# Fitting a minibinder to a mixed surface on an HD/PDEase domain protein

How do we grip a surface where oily side chains sit among charged ones, next to a polar loop? Covering the oily parts releases water, but each polar group we bury needs a new partner. That is the problem posed by our target, an HD/PDEase domain-containing protein from Eubacteriales.

Here is the target sequence: MEMEQIMKQHRKMFQYVEEMLYSYDRRKGDKSKNKIEYDRYAHTLRVYQWMLRITRELKDDSLDVESLKIATIFHDVGYAVQGDEGHAKESAAICRDYLERRPYTPEQIDFICYLILEHPNKRLLHEKTTPLELVVLMEADMLDDTGAMGIVLDSWITSKEENPSFNEVCRHFEKYTYRHMKQMDFVTAPGKRFWHEKRTLVYEFLRQYRRDLGLMD

And here is our starting minibinder, 93 residues long: MLEEFVDLFYRYLKSGSTAEDFIREFRRRLRRNSSLSPETREYLLSLLRNLAGYFEYFFEYYGRGPSRRRVRRFLRRSMKRFERAARRYRRFS

This is the structural model for those sequences.
Amino acid sequence: MEMEQIMKQHRKMFQYVEEMLYSYDRRKGDKSKNKIEYDRYAHTLRVYQWMLRITRELKDDSLDVESLKIATIFHDVGYAVQGDEGHAKESAAICRDYLERRPYTPEQIDFICYLILEHPNKRLLHEKTTPLELVVLMEADMLDDTGAMGIVLDSWITSKEENPSFNEVCRHFEKYTYRHMKQMDFVTAPGKRFWHEKRTLVYEFLRQYRRDLGLMD
Amino acid sequence: MLEEFVDLFYRYLKSGSTAEDFIREFRRRLRRNSSLSPETREYLLSLLRNLAGYFEYFFEYYGRGPSRRRVRRFLRRSMKRFERAARRYRRFS
């Protein structure tokens, strides 16, 4: 199923979030052509796809998929207002303002905004009573920057640092990506399976890359 | 057991306490209750941690805690996941 078909149900929400995120980037006034900003809208689209993949495999009729979809679309929109610190709070505020003008119940709005507010709190992932919607949102968010995407992103970021080298890319990947992936633990069966696939790729990449660099045989 | 948890939580909320103060006091009460099984104690602590985030949202946007109805609906979502795990365990026990 193509991304356009997936987005059709909530096209206006995606357009709103897209405009918010890209308008903020333009107003920063950063004219450096050598800076590469993390594309938060593209991240949102990838996380939405991971959320859908997890949801489809869970096949859980009690899952509030509509609330989960909306929470995922808006989960990072707060970067348009505030960076890493406080983005979830701003995302929830923007989402609430958007939904209040539309035929959503206050109860549904409160739940969606709660999901957004708490999505950075990964300590809740392993709690037995965490709502499944929050678990899926957190897992989808955690999957995006890993595996193949993680390798490409880390290499790209490192190449823009002051003293780039192939050894520096390897060291950065070992220090941040590999260590982070060893500490990650997933809860749902589909989340665990997707995570395993991503881990396998990253470990094999590092093994071959270390060999290429002469750091192992 | 759920209604007792909601009643205790709501009574404490009316005292004007912060979410952090409530969590601290409720955790202390759980430790003092020696009749609770370790499993039941862990379950209630898990509900408390999830509920704290929900309260944080309400205080941030409304300046007050959620109604009993909202708390009950939220806890019902949290309990769905736990009840499924417990059902599978019983089938194998």

All structures and binding effects here are computed predictions, not experimental findings.

The binder's third helix runs from the target's Thr129 loop across to the helices carrying Tyr114, Asp110 and Lys89. Its fourth helix offers arginines to the target's acidic residues. We build each candidate from the best design so far, the incumbent, and compare the two. Mutations are always in the binder.

## 1. Asn50His

We begin in helix 3, where Asn50 hydrogen-bonds to target Thr129 and Thr130. It would seem that histidine leaves predicted affinity far lower. No reliable binding arrangement emerges, perhaps because a bulky ring cannot reproduce the amide's bonding geometry. We keep the starting design.

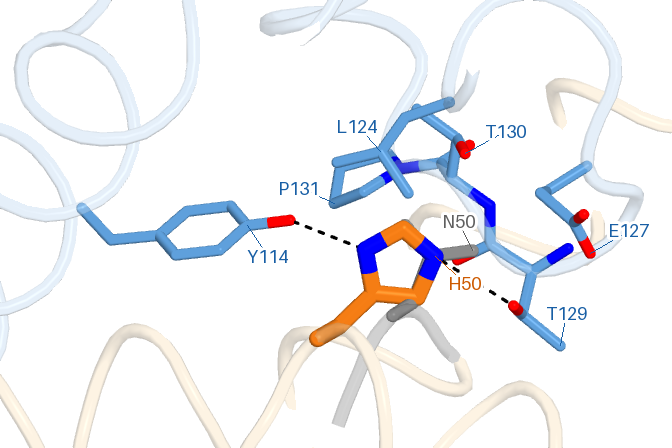
Asn50His near target Thr129 and Thr130, with the old side chain gray, the new one orange and target residues blue. Dashes in these pictures mark polar contacts in a single prediction; a bond that most other predictions lack is treated as absent in the text.

## 2. Leu47Gln, Tyr57Phe, Phe58His

Along helix 3, Leu47 rests on target Thr129, while Tyr57 and Phe58 meet target Asp110, the tyrosine through a hydrogen bond. With all three replaced, this candidate is predicted to be much the weaker binder. Its placement is uncertain; the missing hydroxyl and the more polar neighbours are all suspects.

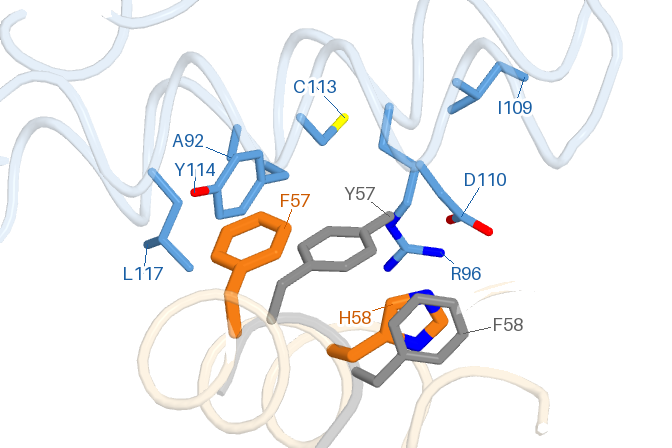
Tyr57Phe and Phe58His, overlaid on the incumbent's pose, near target Asp110 and Leu117.

## 3. Ser46Asn, Tyr61Gln, Phe74Val

Ser46 hydrogen-bonds to target Glu127 and Thr129, Tyr61 leans on target Arg96, and Phe74, in helix 4, covers target Tyr114 and Pro131. Our calculations predict that these mutations greatly weaken binding. They give no trustworthy complex. Removing two aromatic rings plausibly costs packing, though the serine could matter too.

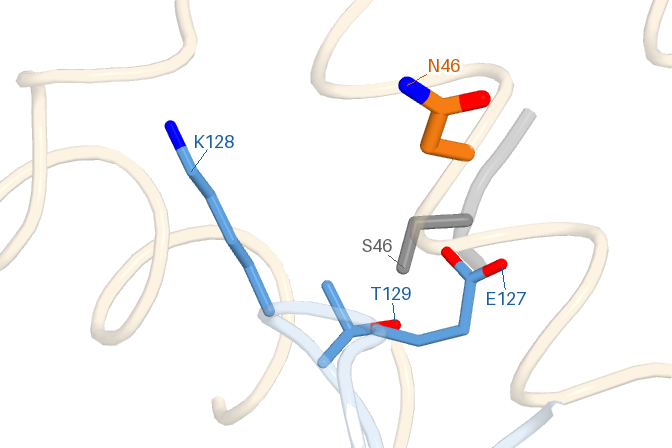
Ser46Asn, overlaid on the incumbent's pose, beside target Glu127, Lys128 and Thr129.

## 4. Leu47Gln, Phe82Ala

Leu47 lies against target Thr129, and Phe82, in helix 4, grazes the same loop. Carrying glutamine and alanine there, the design is severely impaired in modelled binding. We cannot place it confidently. Both mutations remove hydrophobic surface, which may support the binder's own helices.

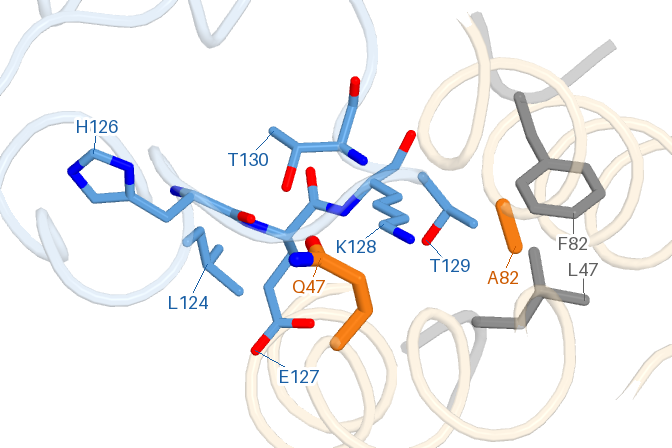
Leu47Gln and Phe82Ala, overlaid on the incumbent's pose, near target Lys128 and Thr129.

## 5. Leu47Ser

Now Leu47 changes alone. Besides packing against target Thr129, it bonds to that residue through its backbone. Serine appears beneficial to predicted binding, and this candidate becomes the incumbent.

Ser47 only brushes the threonine, but the whole binder shifts. Its Asn50 gains a hydrogen bond to target Tyr114, and its Phe74 and Arg77 settle against target Asp110 and Glu107, respectively. Binder Glu56 escapes the like charge of target Glu118, although binder Phe58 and Glu60 lose packing. A smaller side chain may let the helices seat better, with effects far from the mutation.

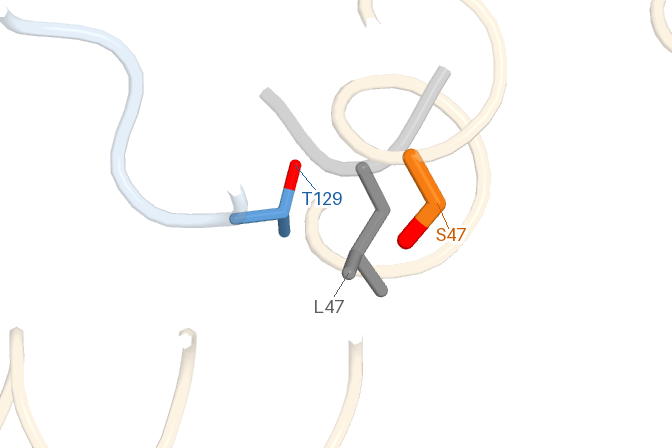
Leu47Ser beside target Thr129.

## 6. Glu42Asp, Arg77Asn

Glu42, in helix 3, has no steady partner, while Arg77, in helix 4, lies against target Glu107. The pair of mutations would seem to leave predicted affinity higher, so we carry both forward.

Asp42 and Asn77 merely graze target Lys128 and Glu107, respectively. Binder Asn50 adds a backbone hydrogen bond to target Tyr114, while binder Arg88 loses its bond to target Ser62. These small exchanges do not clearly explain the gain.

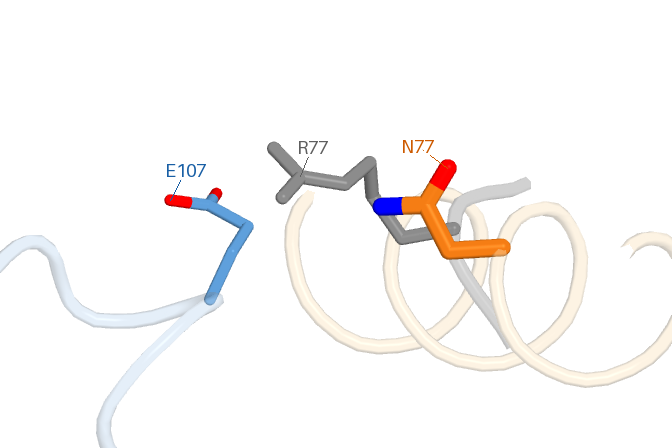
Arg77Asn beside target Glu107.

## 7. Phe9Met, Tyr62Ala, Ser78Gln

Phe9, in helix 1, and Ser78, in helix 4, have no lasting target contact; Tyr62 skims target Arg96 and Asp110. Against the incumbent, this variant is a far weaker predicted binder, with no dependable placement. Lost contacts explain little, so the aromatic rings may help support the fold.

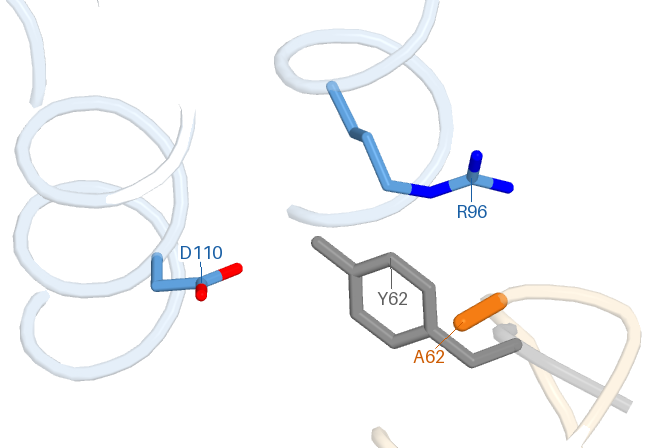
Tyr62Ala, overlaid on the incumbent's pose, near target Arg96 and Asp110.

## 8. Arg70Trp

Arg70, in helix 4, lightly touches target Pro106 and Asp110. In our screen, tryptophan is predicted to weaken binding sharply, and the complex becomes uncertain. Charges interact without tight packing, so arginine may contribute more near this acidic patch than its contacts suggest.

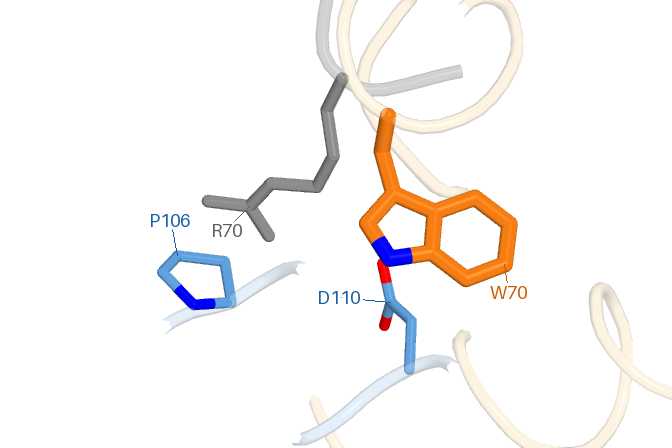
Arg70Trp, overlaid on the incumbent's pose, near target Pro106 and Asp110.

## 9. Tyr57Phe, Phe82Tyr

Here we remove one hydroxyl and add another. Tyr57 sits on target Leu117, and Phe82 on target Thr129 and Pro131. Carrying both mutations, the binder is greatly impaired in predicted binding and finds no clear seat. Either position 57 needs its hydroxyl or position 82 resists one, perhaps both.

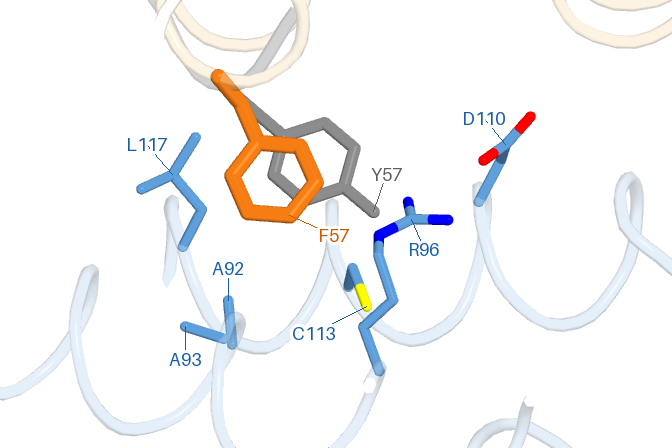
Tyr57Phe near target Arg96, Asp110 and Leu117.

## 10. Ser47Asn, Phe82Lys

The backbone of Ser47 bonds to target Thr129, and Phe82 presses on that same loop. These mutations appear highly detrimental to modelled binding, leaving no credible interface. Burying lysine's charge could be costly, and asparagine may crowd position 47.

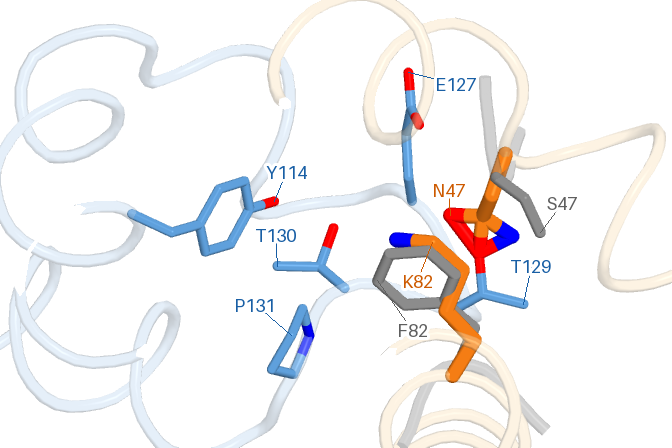
Phe82Lys and Ser47Asn near target Thr129 and Pro131.

## 11. Leu51Asp, Glu60Ser, Arg70Ile

Leu51 grazes target Glu118, Glu60 forms a salt bridge with target Lys89, and Arg70 approaches target Asp110. This trio would seem to leave computed affinity much lower. Without a reliable structure, we can only suspect electrostatics: an acid arrives beside an acid, and two complementary charges disappear.

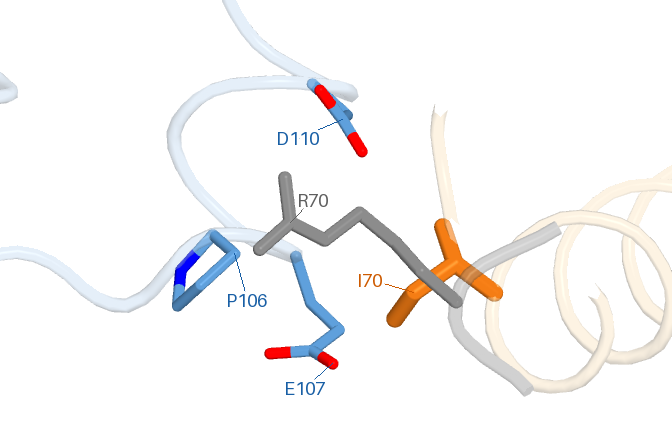
Arg70Ile, overlaid on the incumbent's pose, near target Pro106, Glu107 and Asp110.

## 12. Ser46Glu, Arg70Trp, Arg73Lys

Ser46 bonds to target Glu127 and Thr129, Arg70 skims target Asp110, and Arg73 pairs with target Glu107. The resulting candidate is expected to bind far more weakly, and its position is unresolved. Arg70Trp was damaging alone, so we learn little about its companions.

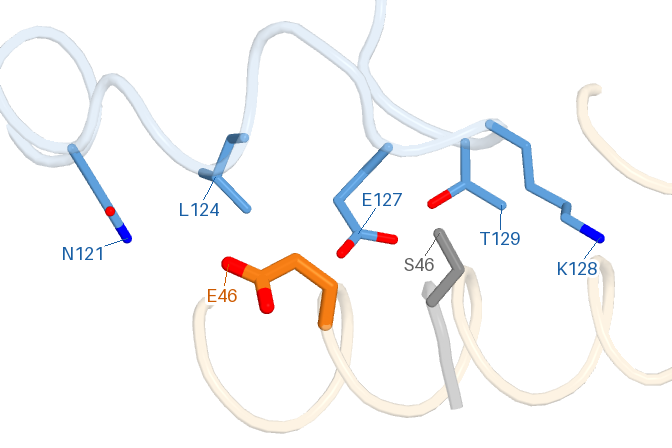
Ser46Glu, overlaid on the incumbent's pose, near target Glu127 and Thr129.

## 13. Arg70Val

What about a small side chain in place of Arg70, at the fringe of target Pro106 and Asp110? Our screen predicts that valine weakens binding greatly, again without a convincing complex. Since large and small neutral replacements both suffer, arginine's charge and reach probably matter.

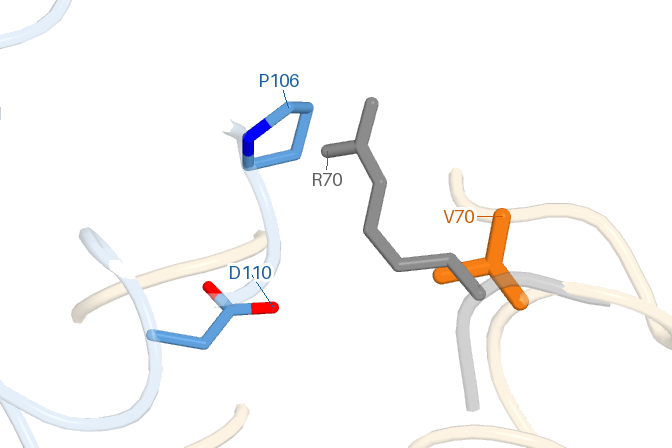
Arg70Val, overlaid on the incumbent's pose, near target Pro106 and Asp110.

## 14. Phe82Gly

Phe82 covers target Thr129 and Pro131. With glycine there, the design is heavily impaired in predicted binding and cannot be placed reliably. This single mutation suggests that the position needs hydrophobic bulk, though glycine may also loosen helix 4.

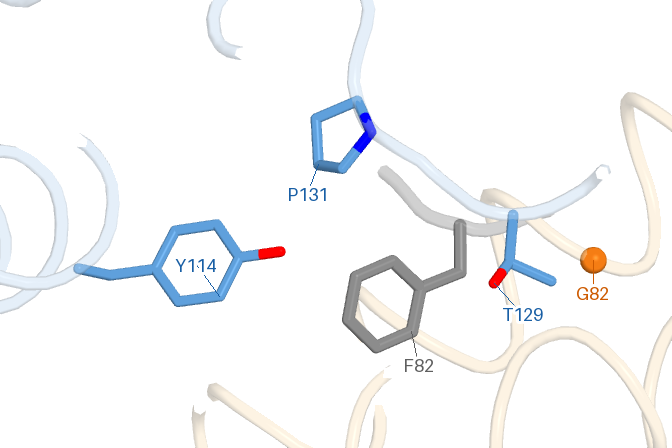
Phe82Gly near target Tyr114, Thr129 and Pro131.

## 15. Tyr43Phe, Ser47Arg

Tyr43 and Ser47, a turn apart in helix 3, both meet target Thr129. Replacing them appears strongly detrimental to predicted binding.

Phe43 has no steady contact, Arg47 only grazes the threonine, and binder Ser46 loses its hydrogen bonds to it. New packing on target Glu107, Phe111 and Tyr114 does not compensate. Arginine's bulk may push the helix off the loop, though the lost hydroxyl could contribute.

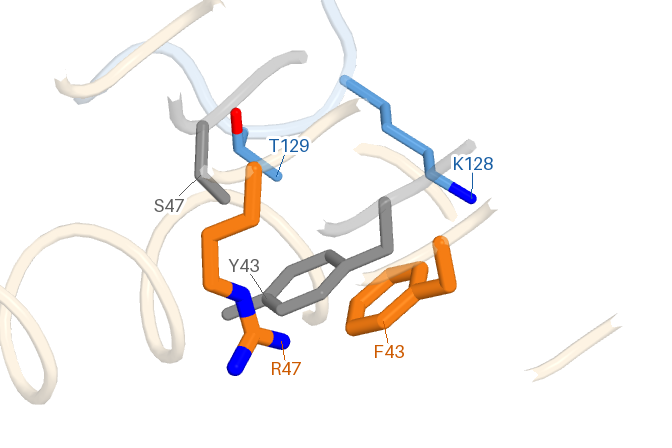
Tyr43Phe and Ser47Arg beside target Lys128 and Thr129.

## 16. Glu56Gln, Ser78Gln, Phe82Met

Glu56 and Ser78 lack steady partners, while Phe82 rests on target Thr129 and Pro131. It would seem that these mutations leave predicted affinity higher, and all three enter the incumbent.

Met82 still packs against target Thr129; Gln56 and Gln78 brush target Leu117 and Phe111, respectively. Binder Ser47 gains a hydrogen bond and packing with the threonine, while binder Ser46 loses bonds to the loop and binder Arg49 nears the like charge of target Arg123. Methionine may preserve useful bulk, and neutralizing position 56 may suit the acidic surroundings, but we cannot assign individual credit.

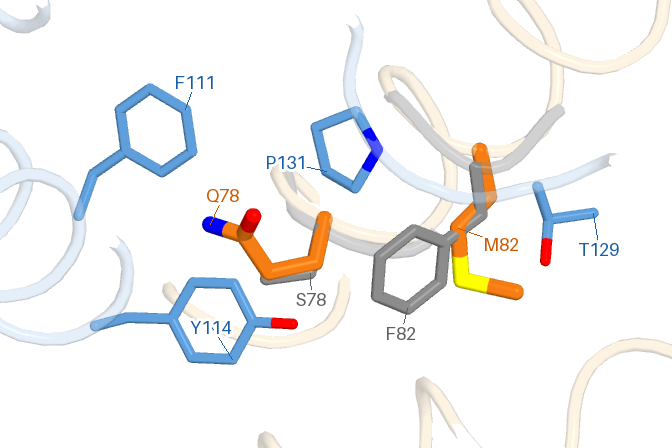
Phe82Met and Ser78Gln near target Phe111, Tyr114, Thr129 and Pro131.

## 17. Arg49Phe, Tyr57His, Phe74Leu

Arg49 forms a salt bridge with target Glu127. Tyr57 bonds to target Arg96 and Asp110 while covering Cys113, Tyr114 and Leu117, and Phe74 meets target Asp110. Built from the incumbent, this variant is much the weaker predicted binder. No clear arrangement survives, plausibly because charge pairing and aromatic packing are disturbed together.

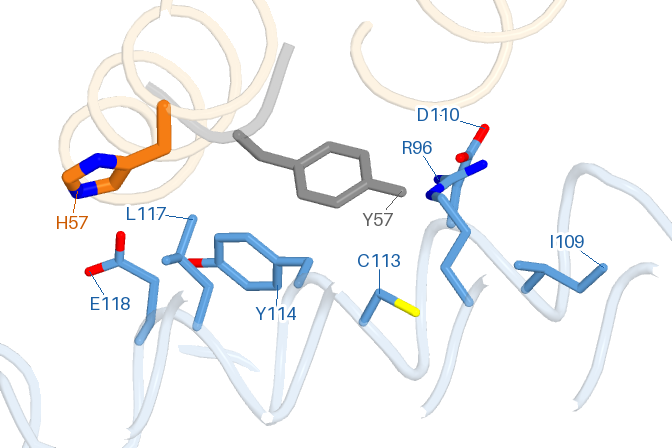
Tyr57His, overlaid on the incumbent's pose, near target Arg96, Asp110, Tyr114 and Leu117.

## 18. Asn50Leu, Arg70Ala, Arg88Val

Asn50 bonds to target Thr129 and Thr130, while Arg70 and Arg88 form salt bridges with target Asp110 and Asp60, respectively. Our calculations predict greatly weakened binding, with no dependable complex. The likely reason is that none of these nonpolar side chains can supply those interactions.

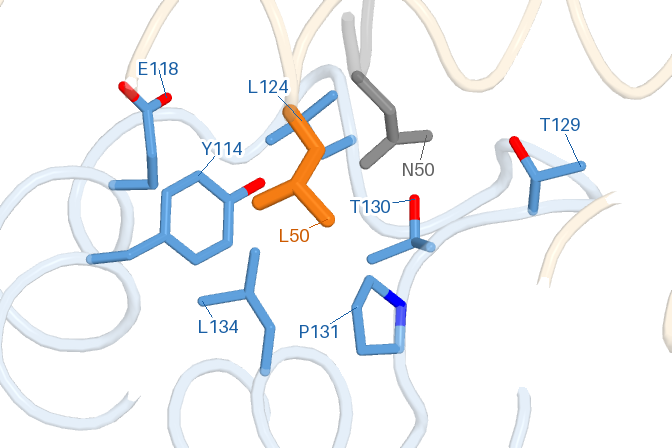
Asn50Leu, overlaid on the incumbent's pose, near target Tyr114, Thr129 and Thr130.

## What this target wants

Our best design is candidate 16, predicted to bind far better than the start, with a confidently modelled interface. It carries Glu42Asp, Leu47Ser, Glu56Gln, Arg77Asn, Ser78Gln and Phe82Met.

Here is its sequence: MLEEFVDLFYRYLKSGSTAEDFIREFRRRLRRNSSLSPETRDYLLSSLRNLAGYFQYFFEYYGRGPSRRRVRRFLRNQMKRMERAARRYRRFS

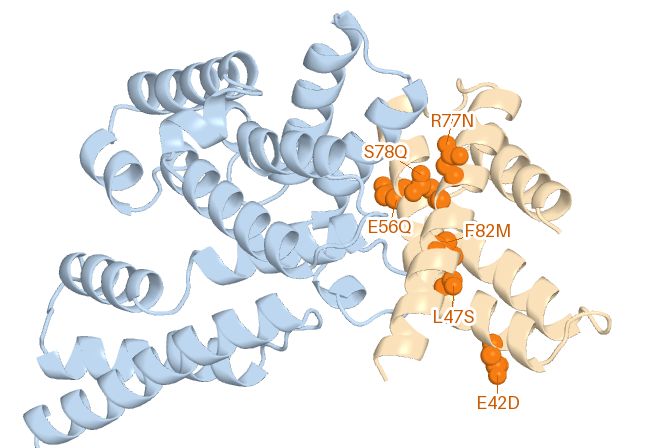
The final complex, with the target pale blue, the binder pale orange and side chains that differ from the start as orange spheres.

At the target's threonine loop, the predictions favor compact polar side chains, the binder's Ser47 and Asn50, flanked by Tyr43 and a substantial hydrophobic residue at 82, methionine or phenylalanine.

Across the target's helices, they favor binder tyrosines at 57, 61 and 62, which combine packing with hydrogen bonds, although none was tested alone. They also favor complementary charges. Binder Arg70, facing target Asp110, has the clearest support; binder Arg49, Arg73, Arg81 and Arg88 meet other acids, and binder Glu60 meets target Lys89.

The predictions argue against histidine at 50, neutral hydrophobic residues at 70, stripping the side chain from 82 and, probably, bulk at 47. And as position 70 suggests, we should avoid assuming that a light contact is a dispensable one.